A tyrosine flanked by an isoleucine and, one helical turn away, a second tyrosine marks the binding site on this target, a DUF1844 domain-containing protein from the Cyanobacteriota/Melainabacteria group. The binder is a nanobody.

Target sequence: MRNDSDTNIAVPIAQDRLQGLEQELLAAETKYGLQSGEAGLALMALVEFLQTRPGNEERIKRLNERIDEIYEIYKAACEE

Starting nanobody: QVQLVESGGGLVQPGGSLRLSCAASGFTFSNSFNYWVRQAPGKGPEWLSHMISGGYYIKYTDSVKGRFTISRDNAKNTLYLQMNSLKPDDTAVYYCVAISLLEIGLKYWGQGTQVTVSS

Backbone model:
């Protein structure tokens, strides 16, 4: 069972990880807000996963733009 | 208690290299935005570089771009700044900084490490 699905595990595990990361992002956005620290952590985890795979460059760029917006908010909250 | 401890500063000749380290305890760098700031004598703080997304999204100020490299080792909970092609103008106290993603408005500074670039 586990051994027989070695090739199949590689594909479903990658899809499960991506889907799980996307669901965690949606949950953080819904509960804490689009520009919350929790959304920031979920965005960073998603980018980290996508960076290891080809074909995600445009999505990663847009996710990083969102993270940079959160960075600016959190940086500004620490100034004065 | 949260601590950031910088090390690796010192005296170096122009054109030389140094590697700064910042070891964190009491919090995790991966739960924060991480960056380096320096303060030269008689000047205000100057942001140098920050790291987002575990090293996959990094920004540098123009004065250090191409010469300095920020990196992080999550297993050691340590932030690094590799400084190459050092110039006298790089003489400053260098601080590692973390902005918490867990609590807005919460920022940690290290005590700083002196870098002196002189003939």
């Amino acid at each position: 069972m586990r051994n027989d699905s070695d090739t199949n595990i590689a594909v479903p595990i990658a899809q499960d990880r991506l889907q799980g990361l996307e669901q965690e992002l949606l949950a953080a956005e819904t509960k804490y807000g689009l520009q919350s620290g929790e959304a920031g952590l979920a965005l960073m985890a998603l980018v980290e996963f996508l960076q290891t795979r080809p074909g995600n460059e445009e999505r990663i760029k847009r996710l990083n733009e969102r993270i940079d917006e959160i960075y600016e908010i959190y940086k500004a909250a620490c100034e004065e | 208690q949260v601590q950031l401890v910088e090390s690796g500063g010192g005296l170096v000749q122009p054109g030389g290299s140094l590697r700064l380290s910042c070891a964190a305890s009491g919090f995790t760098f991966s739960n924060s935005f991480n960056y380096w700031v320096r303060q030269a004598p008689g000047k205000g703080p100057e942001w140098l570089s920050h790291m987002i997304s575990g090293g996959y999204y990094i920004k540098y100020t123009d004065s250090v771009k191409g010469r300095f490299t920020i990196s992080r080792d999550n297993a050691k909970n340590t932030l690094y700044l590799q400084m190459n092609s050092l110039k006298p103008d790089d003489t400053a106290v260098y601080y590692c900084v973390a902005i918490s993603l867990l609590e807005i408005g919460l920022k940690y500074w290290g005590q700083g490490t002196q870098v002196t670039v002189s003939s």

All structures here are computed, and each effect on binding reflects a model's judgment of the predicted interface, not a measurement. Numbering runs sequentially along each chain. Replacements are always in the binder, and the residues they contact are the target's. Each variant is built on and compared with the working design, the best so far.

## Variant 1

Binder Ser30 grazes target Leu41 and Met44, Ser53 touches Val47 and hydrogen-bonds to Asn64, and Leu101 rests on Gly37, Leu41 and Met44. What does Ser30→Pro/Ser53→Thr/Leu101→Asp do?

Result: The variant is expected to be a much weaker binder, with no reliable pose. Putting a charge on a nonpolar patch is a likely cost.

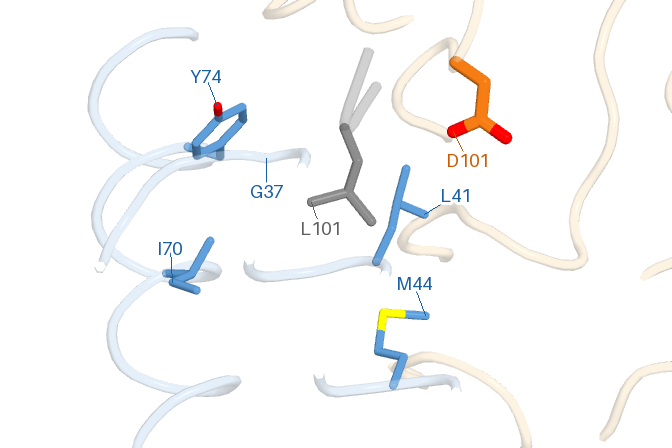
Leu101→Asp, overlaid on the earlier pose near Gly37, Leu41 and Met44, with the old side chain gray, the new one orange and target residues blue. Only one of the repeated predictions is pictured each time, with dashes for its possible hydrogen bonds; some don't hold up in repeat predictions, and the text doesn't count them.

## Variant 2

Phe33 lies against target Ile67, Ile70, Tyr71 and Tyr74. His50 meets Tyr71, and Tyr57 meets Asn64 and Asp68. How does Phe33→Trp/His50→Tyr/Tyr57→Asn fare?

Result: It is predicted to diminish binding, and its placement is uncertain. Two enlarged rings may crowd Tyr71.

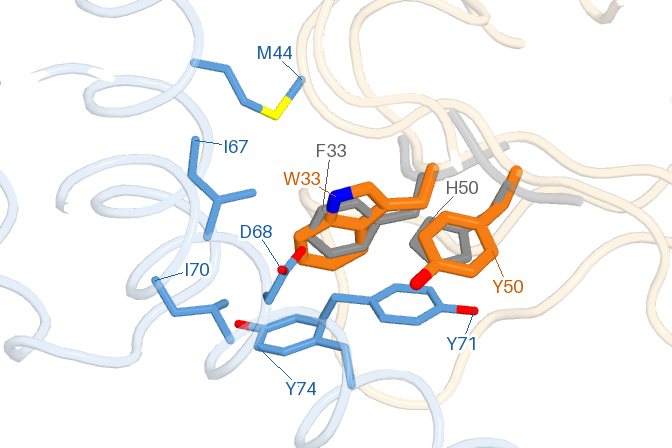
Phe33→Trp/His50→Tyr beside target Ile67, Ile70, Tyr71 and Tyr74.

## Variant 3

Tyr35 brushes target Tyr71, Gly54 has no lasting partner, and Lys107 lies on Cys78. What follows from Tyr35→Ile/Gly54→Thr/Lys107→Gln?

Result: A stronger binder is expected, and it becomes the working design. Ile35 settles on Tyr71, Thr54 reaches Met44 and Glu48, and Gln107 hydrogen-bonds to the Cys78 backbone. Phe33 and Ile52 also pick up Met44. The added packing probably outweighs Ser53's loss of Val47 and Asn64.

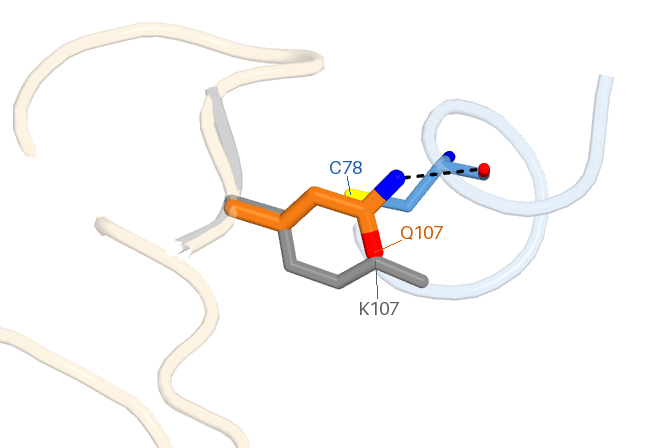
Lys107→Gln next to target Cys78.

## Variant 4

Ile35 now contacts target Tyr71, Tyr56 covers Glu48 and Gln51, and Gly105 skims Ala77 and Cys78. What about Ile35→Val/Tyr56→Arg/Gly105→Arg?

Result: These replacements are predicted to diminish binding. Arg105 touches Ala77 and forms a salt bridge with Glu80, but Val35 hardly reaches Tyr71 and Arg56 keeps only Gln51. A salt bridge at the rim may not repay the lost packing.

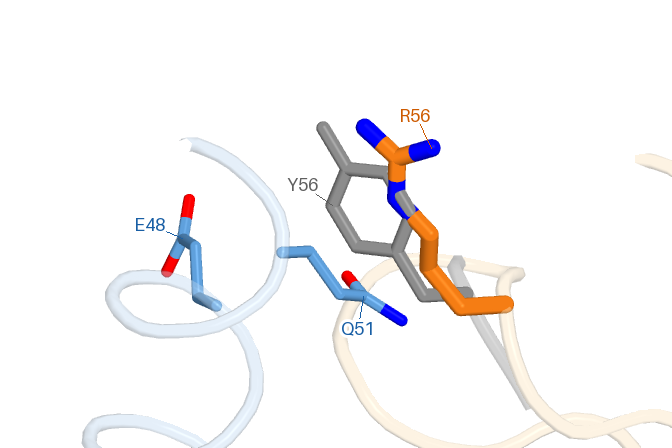
Tyr56→Arg near target Glu48 and Gln51.

## Variant 5

Ile52 sits on target Met44 and Ile67, Tyr56 on Glu48 and Gln51, and Tyr57 on Asn64 and Asp68. How does Ile52→Leu/Tyr56→Thr/Tyr57→Asn change things?

Result: The trio is predicted to boost binding and is carried forward. Leu52 spans Ile67, Asp68 and Tyr71. Thr56 touches Ile60 and hydrogen-bonds to Gln51 and Asn64, while Asn57 bonds to Asp68 and the Asn64 backbone. Ser53 regains Asn64, Thr54 bonds to Glu48, and His50 trades a bond with Asp68 for one with Tyr71. Short polar side chains seem to suit this polar stretch.

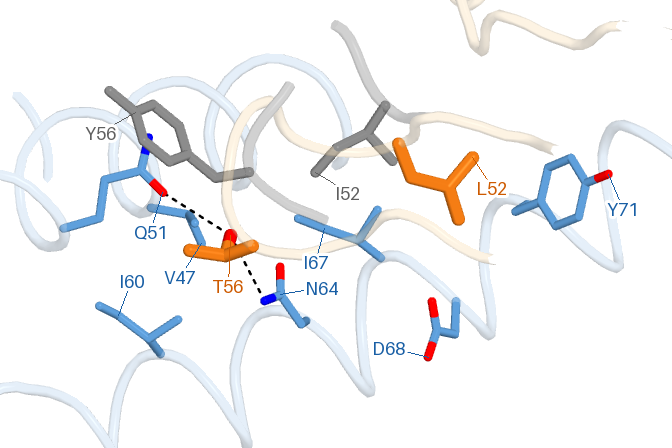
Ile52→Leu/Tyr56→Thr among target Gln51, Ile60, Asn64, Ile67, Asp68 and Tyr71.

## Variant 6

Ser53 hydrogen-bonds to target Asn64, and Ile99 contacts Tyr74, Lys75 and Cys78. Where does Ser53→Asp/Ile99→Val lead?

Result: The variant is expected to be a weaker binder. Asp53 swaps the Asn64 bond for contact with Val47, Val99 reaches only Tyr74, and Thr54 and Thr56 lose bonds to Gln51. Both the broken network and the shorter reach may matter.

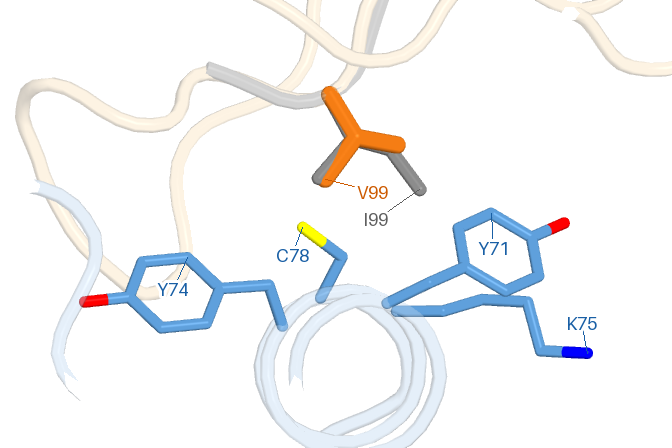
Ile99→Val beside target Tyr74, Lys75 and Cys78.

## Variant 7

Phe33 leans on target Ile70 and Tyr71, while Gly55 just reaches Gln51 and Gly105 skims Ala77 and Cys78. What comes of Phe33→Met/Gly55→Pro/Gly105→Leu?

Result: Predicted binding diminishes sharply, and no dependable pose emerges. Methionine lacks the flat ring, and proline may distort the CDR2 loop.

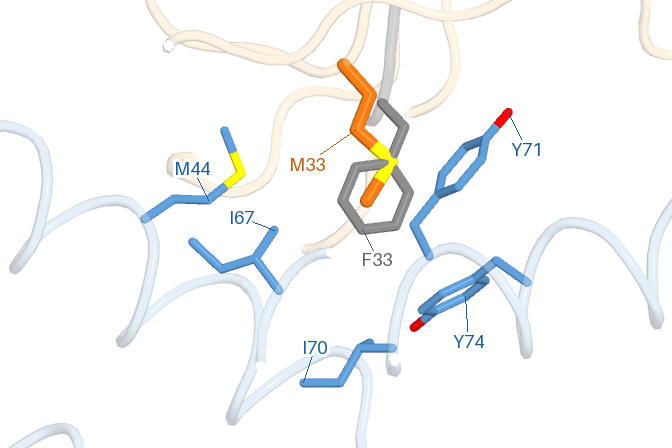
Phe33→Met near target Ile70, Tyr71 and Tyr74.

## Variant 8

With Phe33 on target Ile70 and Tyr71, and Ser53 bonded to Asn64, what is the effect of Phe33→Glu/Ser53→Trp?

Result: A far weaker binder is expected, and the model cannot place it confidently. Glutamate probably brings charge into nonpolar surroundings, and tryptophan may not fit serine's space.

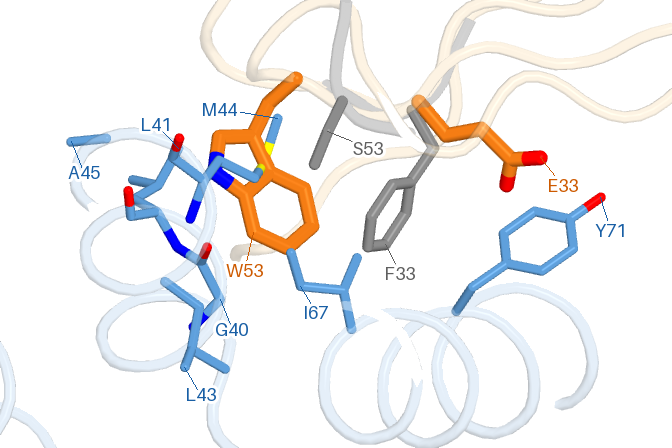
Phe33→Glu/Ser53→Trp, overlaid on the earlier pose near target Leu41, Met44, Ile67 and Tyr71.

## Variant 9

Phe33 and Leu52 share target Tyr71, and Leu52 also touches Ile67 and Asp68. How does Phe33→Thr/Leu52→Asn compare?

Result: The pair is predicted to diminish binding greatly, leaving the pose unresolved. Both replacements are more polar and likely strip hydrophobic cover from Tyr71.

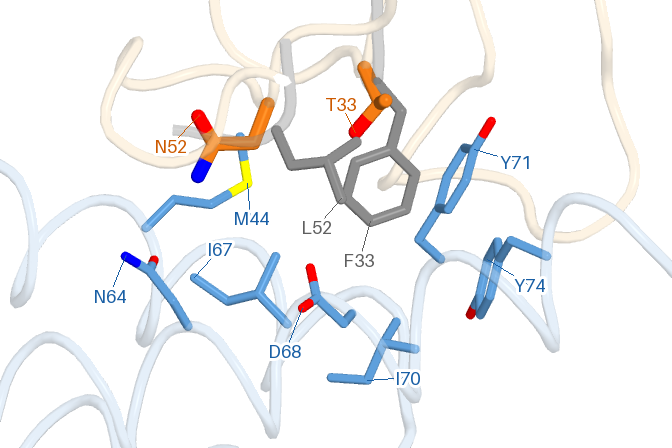
Phe33→Thr/Leu52→Asn, overlaid on the earlier pose near target Ile67, Asp68, Ile70 and Tyr71.

## Variant 10

Phe33 contacts target Ile70 and Tyr71, His50 touches and hydrogen-bonds to Tyr71, and Leu106 grazes Cys78. What happens with Phe33→Trp/His50→Met/Leu106→Val?

Result: This is expected to be a much weaker binder. Trp33 adds Met44 and Tyr74, Met50 touches Tyr71 without the bond, and Val106 still grazes Cys78. Leu52 loses Tyr71, and Ser53 and Thr54 lose their bonds to Asn64 and Glu48. The larger ring may gain contacts by displacing its neighbours.

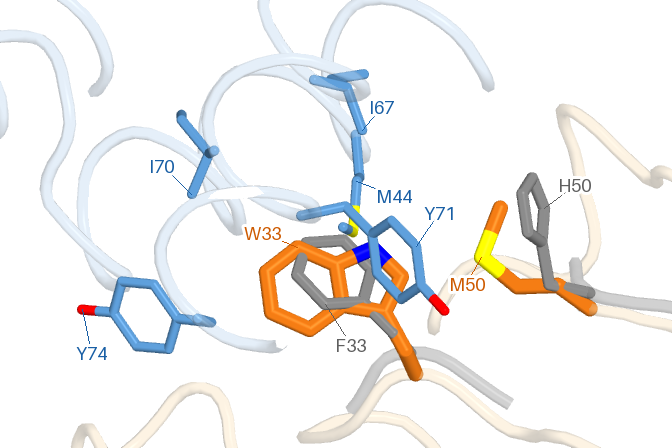
Phe33→Trp/His50→Met beside target Met44, Ile70, Tyr71 and Tyr74.

## Variant 11

Phe33 meets target Ile70 and Tyr71, Ile99 spans Tyr74, Lys75 and Cys78, and Gly105 skims Ala77 and Cys78. What does Phe33→Met/Ile99→Leu/Gly105→Ile bring?

Result: It is predicted to diminish binding severely, with no trustworthy pose. All three new residues are hydrophobic, which suggests that shape matters too.

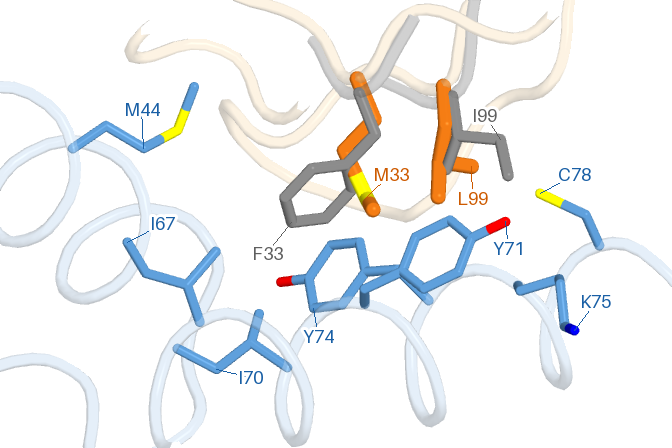
Phe33→Met/Ile99→Leu, overlaid on the earlier pose near target Ile70, Tyr71, Tyr74, Lys75 and Cys78.

## Variant 12

Gly55 only brushes target Gln51, and Ile58 has no steady partner. What is the effect of Gly55→His/Ile58→Thr?

Result: The variant is expected to be a stronger binder and becomes the working design. Neither new residue adds contact, so the cause is unclear, though the loop may shift. Asn31 gains Leu41, Phe33 gains Tyr74, and Thr54 hydrogen-bonds to Gln51 instead of Glu48. His50 loses its bond to Tyr71, and Leu52 leaves Ile67.

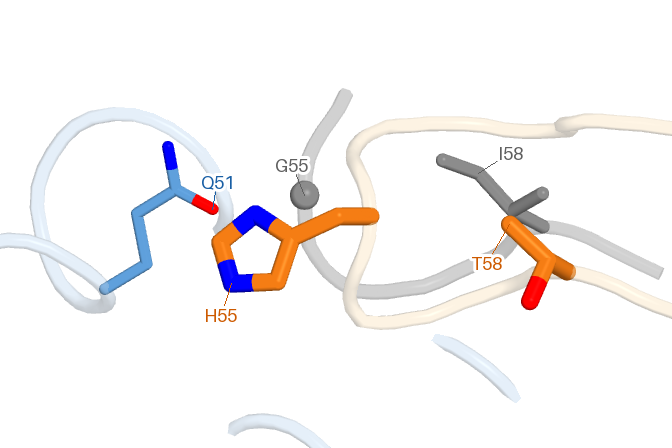
Gly55→His/Ile58→Thr with target Gln51.

## Variant 13

Leu52 touches target Asp68 and Tyr71, Ser53 bonds to Asn64, and Leu101 covers Gly37, Gly40, Leu41 and Met44. How does Leu52→Phe/Ser53→Val/Leu101→Tyr fare?

Result: A far weaker binder is predicted, and its pose is uncertain. Valine has no hydroxyl for Asn64, and the rings may be too bulky.

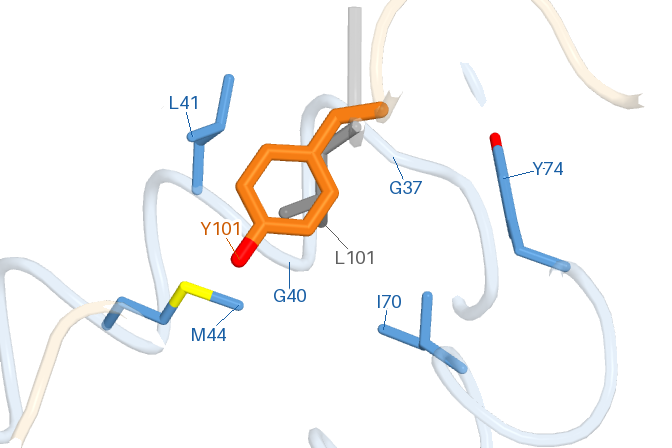
Leu101→Tyr near target Gly37, Gly40, Leu41 and Met44.

## Variant 14

Thr56 touches target Ile60 and hydrogen-bonds to Asn64, while Asn57 bonds to Asn64 and Asp68. What follows from Thr56→Tyr/Asn57→Ser?

Result: The change is predicted to diminish binding heavily. Tyr56 touches only Gln51, Ser57 keeps only a bond to Asn64, and Ser53 loses its own. Binder Lys59 gains a salt bridge with Asp68, but that apparently cannot replace the hydrogen-bond network.

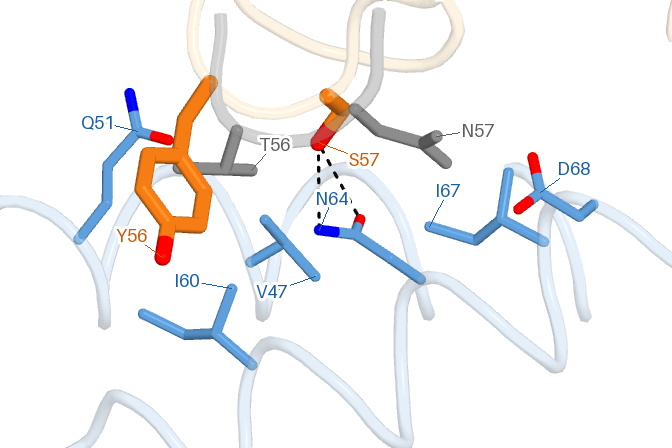
Thr56→Tyr/Asn57→Ser among target Gln51, Ile60, Asn64 and Asp68.

## Variant 15

Phe33 now contacts target Met44, Ile70, Tyr71 and Tyr74, and Ile104 rests on Tyr74 and Ala77. What about Phe33→Gly/Ile104→His?

Result: Expect a much weaker binder, with no convincing placement. Glycine likely leaves a cavity, and histidine is a more polar partner for Tyr74.

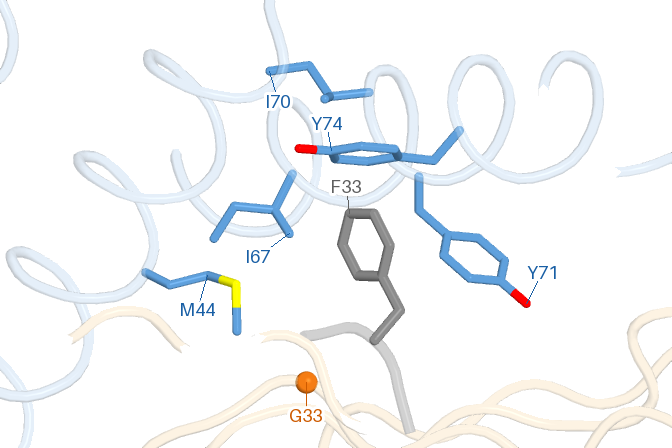
Phe33→Gly beside target Met44, Ile70, Tyr71 and Tyr74.

## Variant 16

His50 lies against target Tyr71, and Leu101 against Gly37, Gly40, Leu41 and Met44. Where does His50→Leu/Leu101→Trp lead?

Result: The pair is predicted to diminish binding markedly. Leu50 keeps Tyr71, but Trp101 loses Gly37. Despite gains at Ser53 and Lys59, Phe33 leaves Met44, Thr54 leaves Glu48 and Asn57 loses a bond to Asn64. Tryptophan may wedge the surfaces apart.

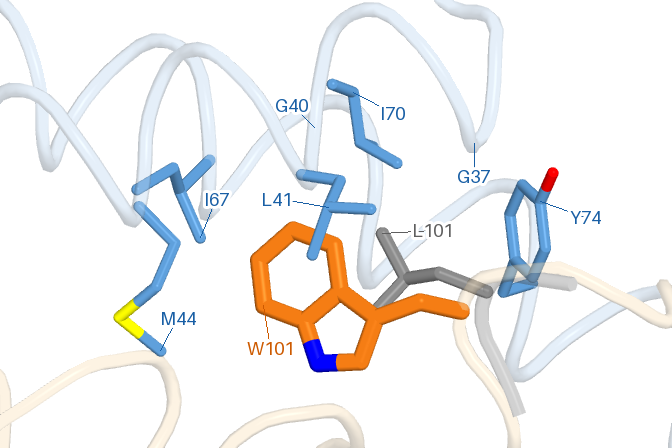
Leu101→Trp near target Gly37, Gly40, Leu41 and Met44.

## What the target wants

Variant 12 is the best overall, carrying Tyr35→Ile/Ile52→Leu/Gly54→Thr/Gly55→His/Tyr56→Thr/Tyr57→Asn/Ile58→Thr/Lys107→Gln. It has a confidently modelled interface and is expected to be a far stronger binder than the start.

Final nanobody: QVQLVESGGGLVQPGGSLRLSCAASGFTFSNSFNIWVRQAPGKGPEWLSHMLSTHTNTKYTDSVKGRFTISRDNAKNTLYLQMNSLKPDDTAVYYCVAISLLEIGLQYWGQGTQVTVSS

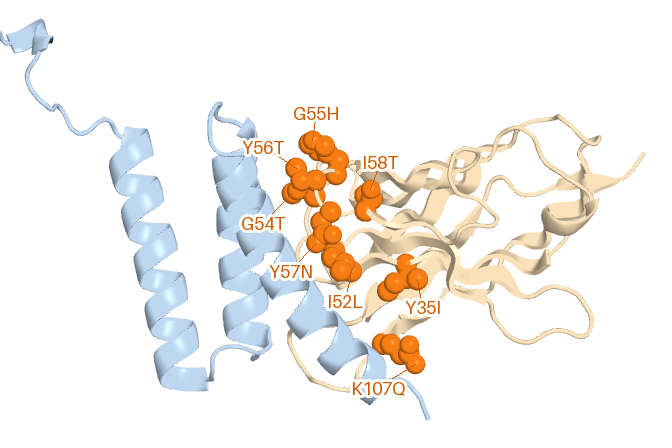
The final complex, with the target pale blue, the binder pale orange and side chains that differ from the start as orange spheres.

Because replacements always came in groups, each position's role is an inference. The predictions favor a closely fitted hydrophobic centre: binder Phe33 against target Met44, Ile70, Tyr71 and Tyr74, with His50 and Leu52 also on Tyr71. In CDR3 they favor aliphatic side chains, with Leu101 over the patch from Gly37 to Met44 and Ile99 and Ile104 around Tyr74, alongside Gln107 bonding to the Cys78 backbone.

Facing target Gln51, Asn64 and Asp68, they favor small, neutral hydrogen-bonding residues: binder Ser53, Thr54, Thr56 and Asn57. They disfavor charge on the nonpolar patches, bulkier rings at binder positions 33 and 101, and trading packing or hydrogen bonds for a salt bridge. Every variant that replaces Phe33, His50, Ser53, Ile99, Leu101 or Gly105 is expected to be a weaker binder, so these are best kept.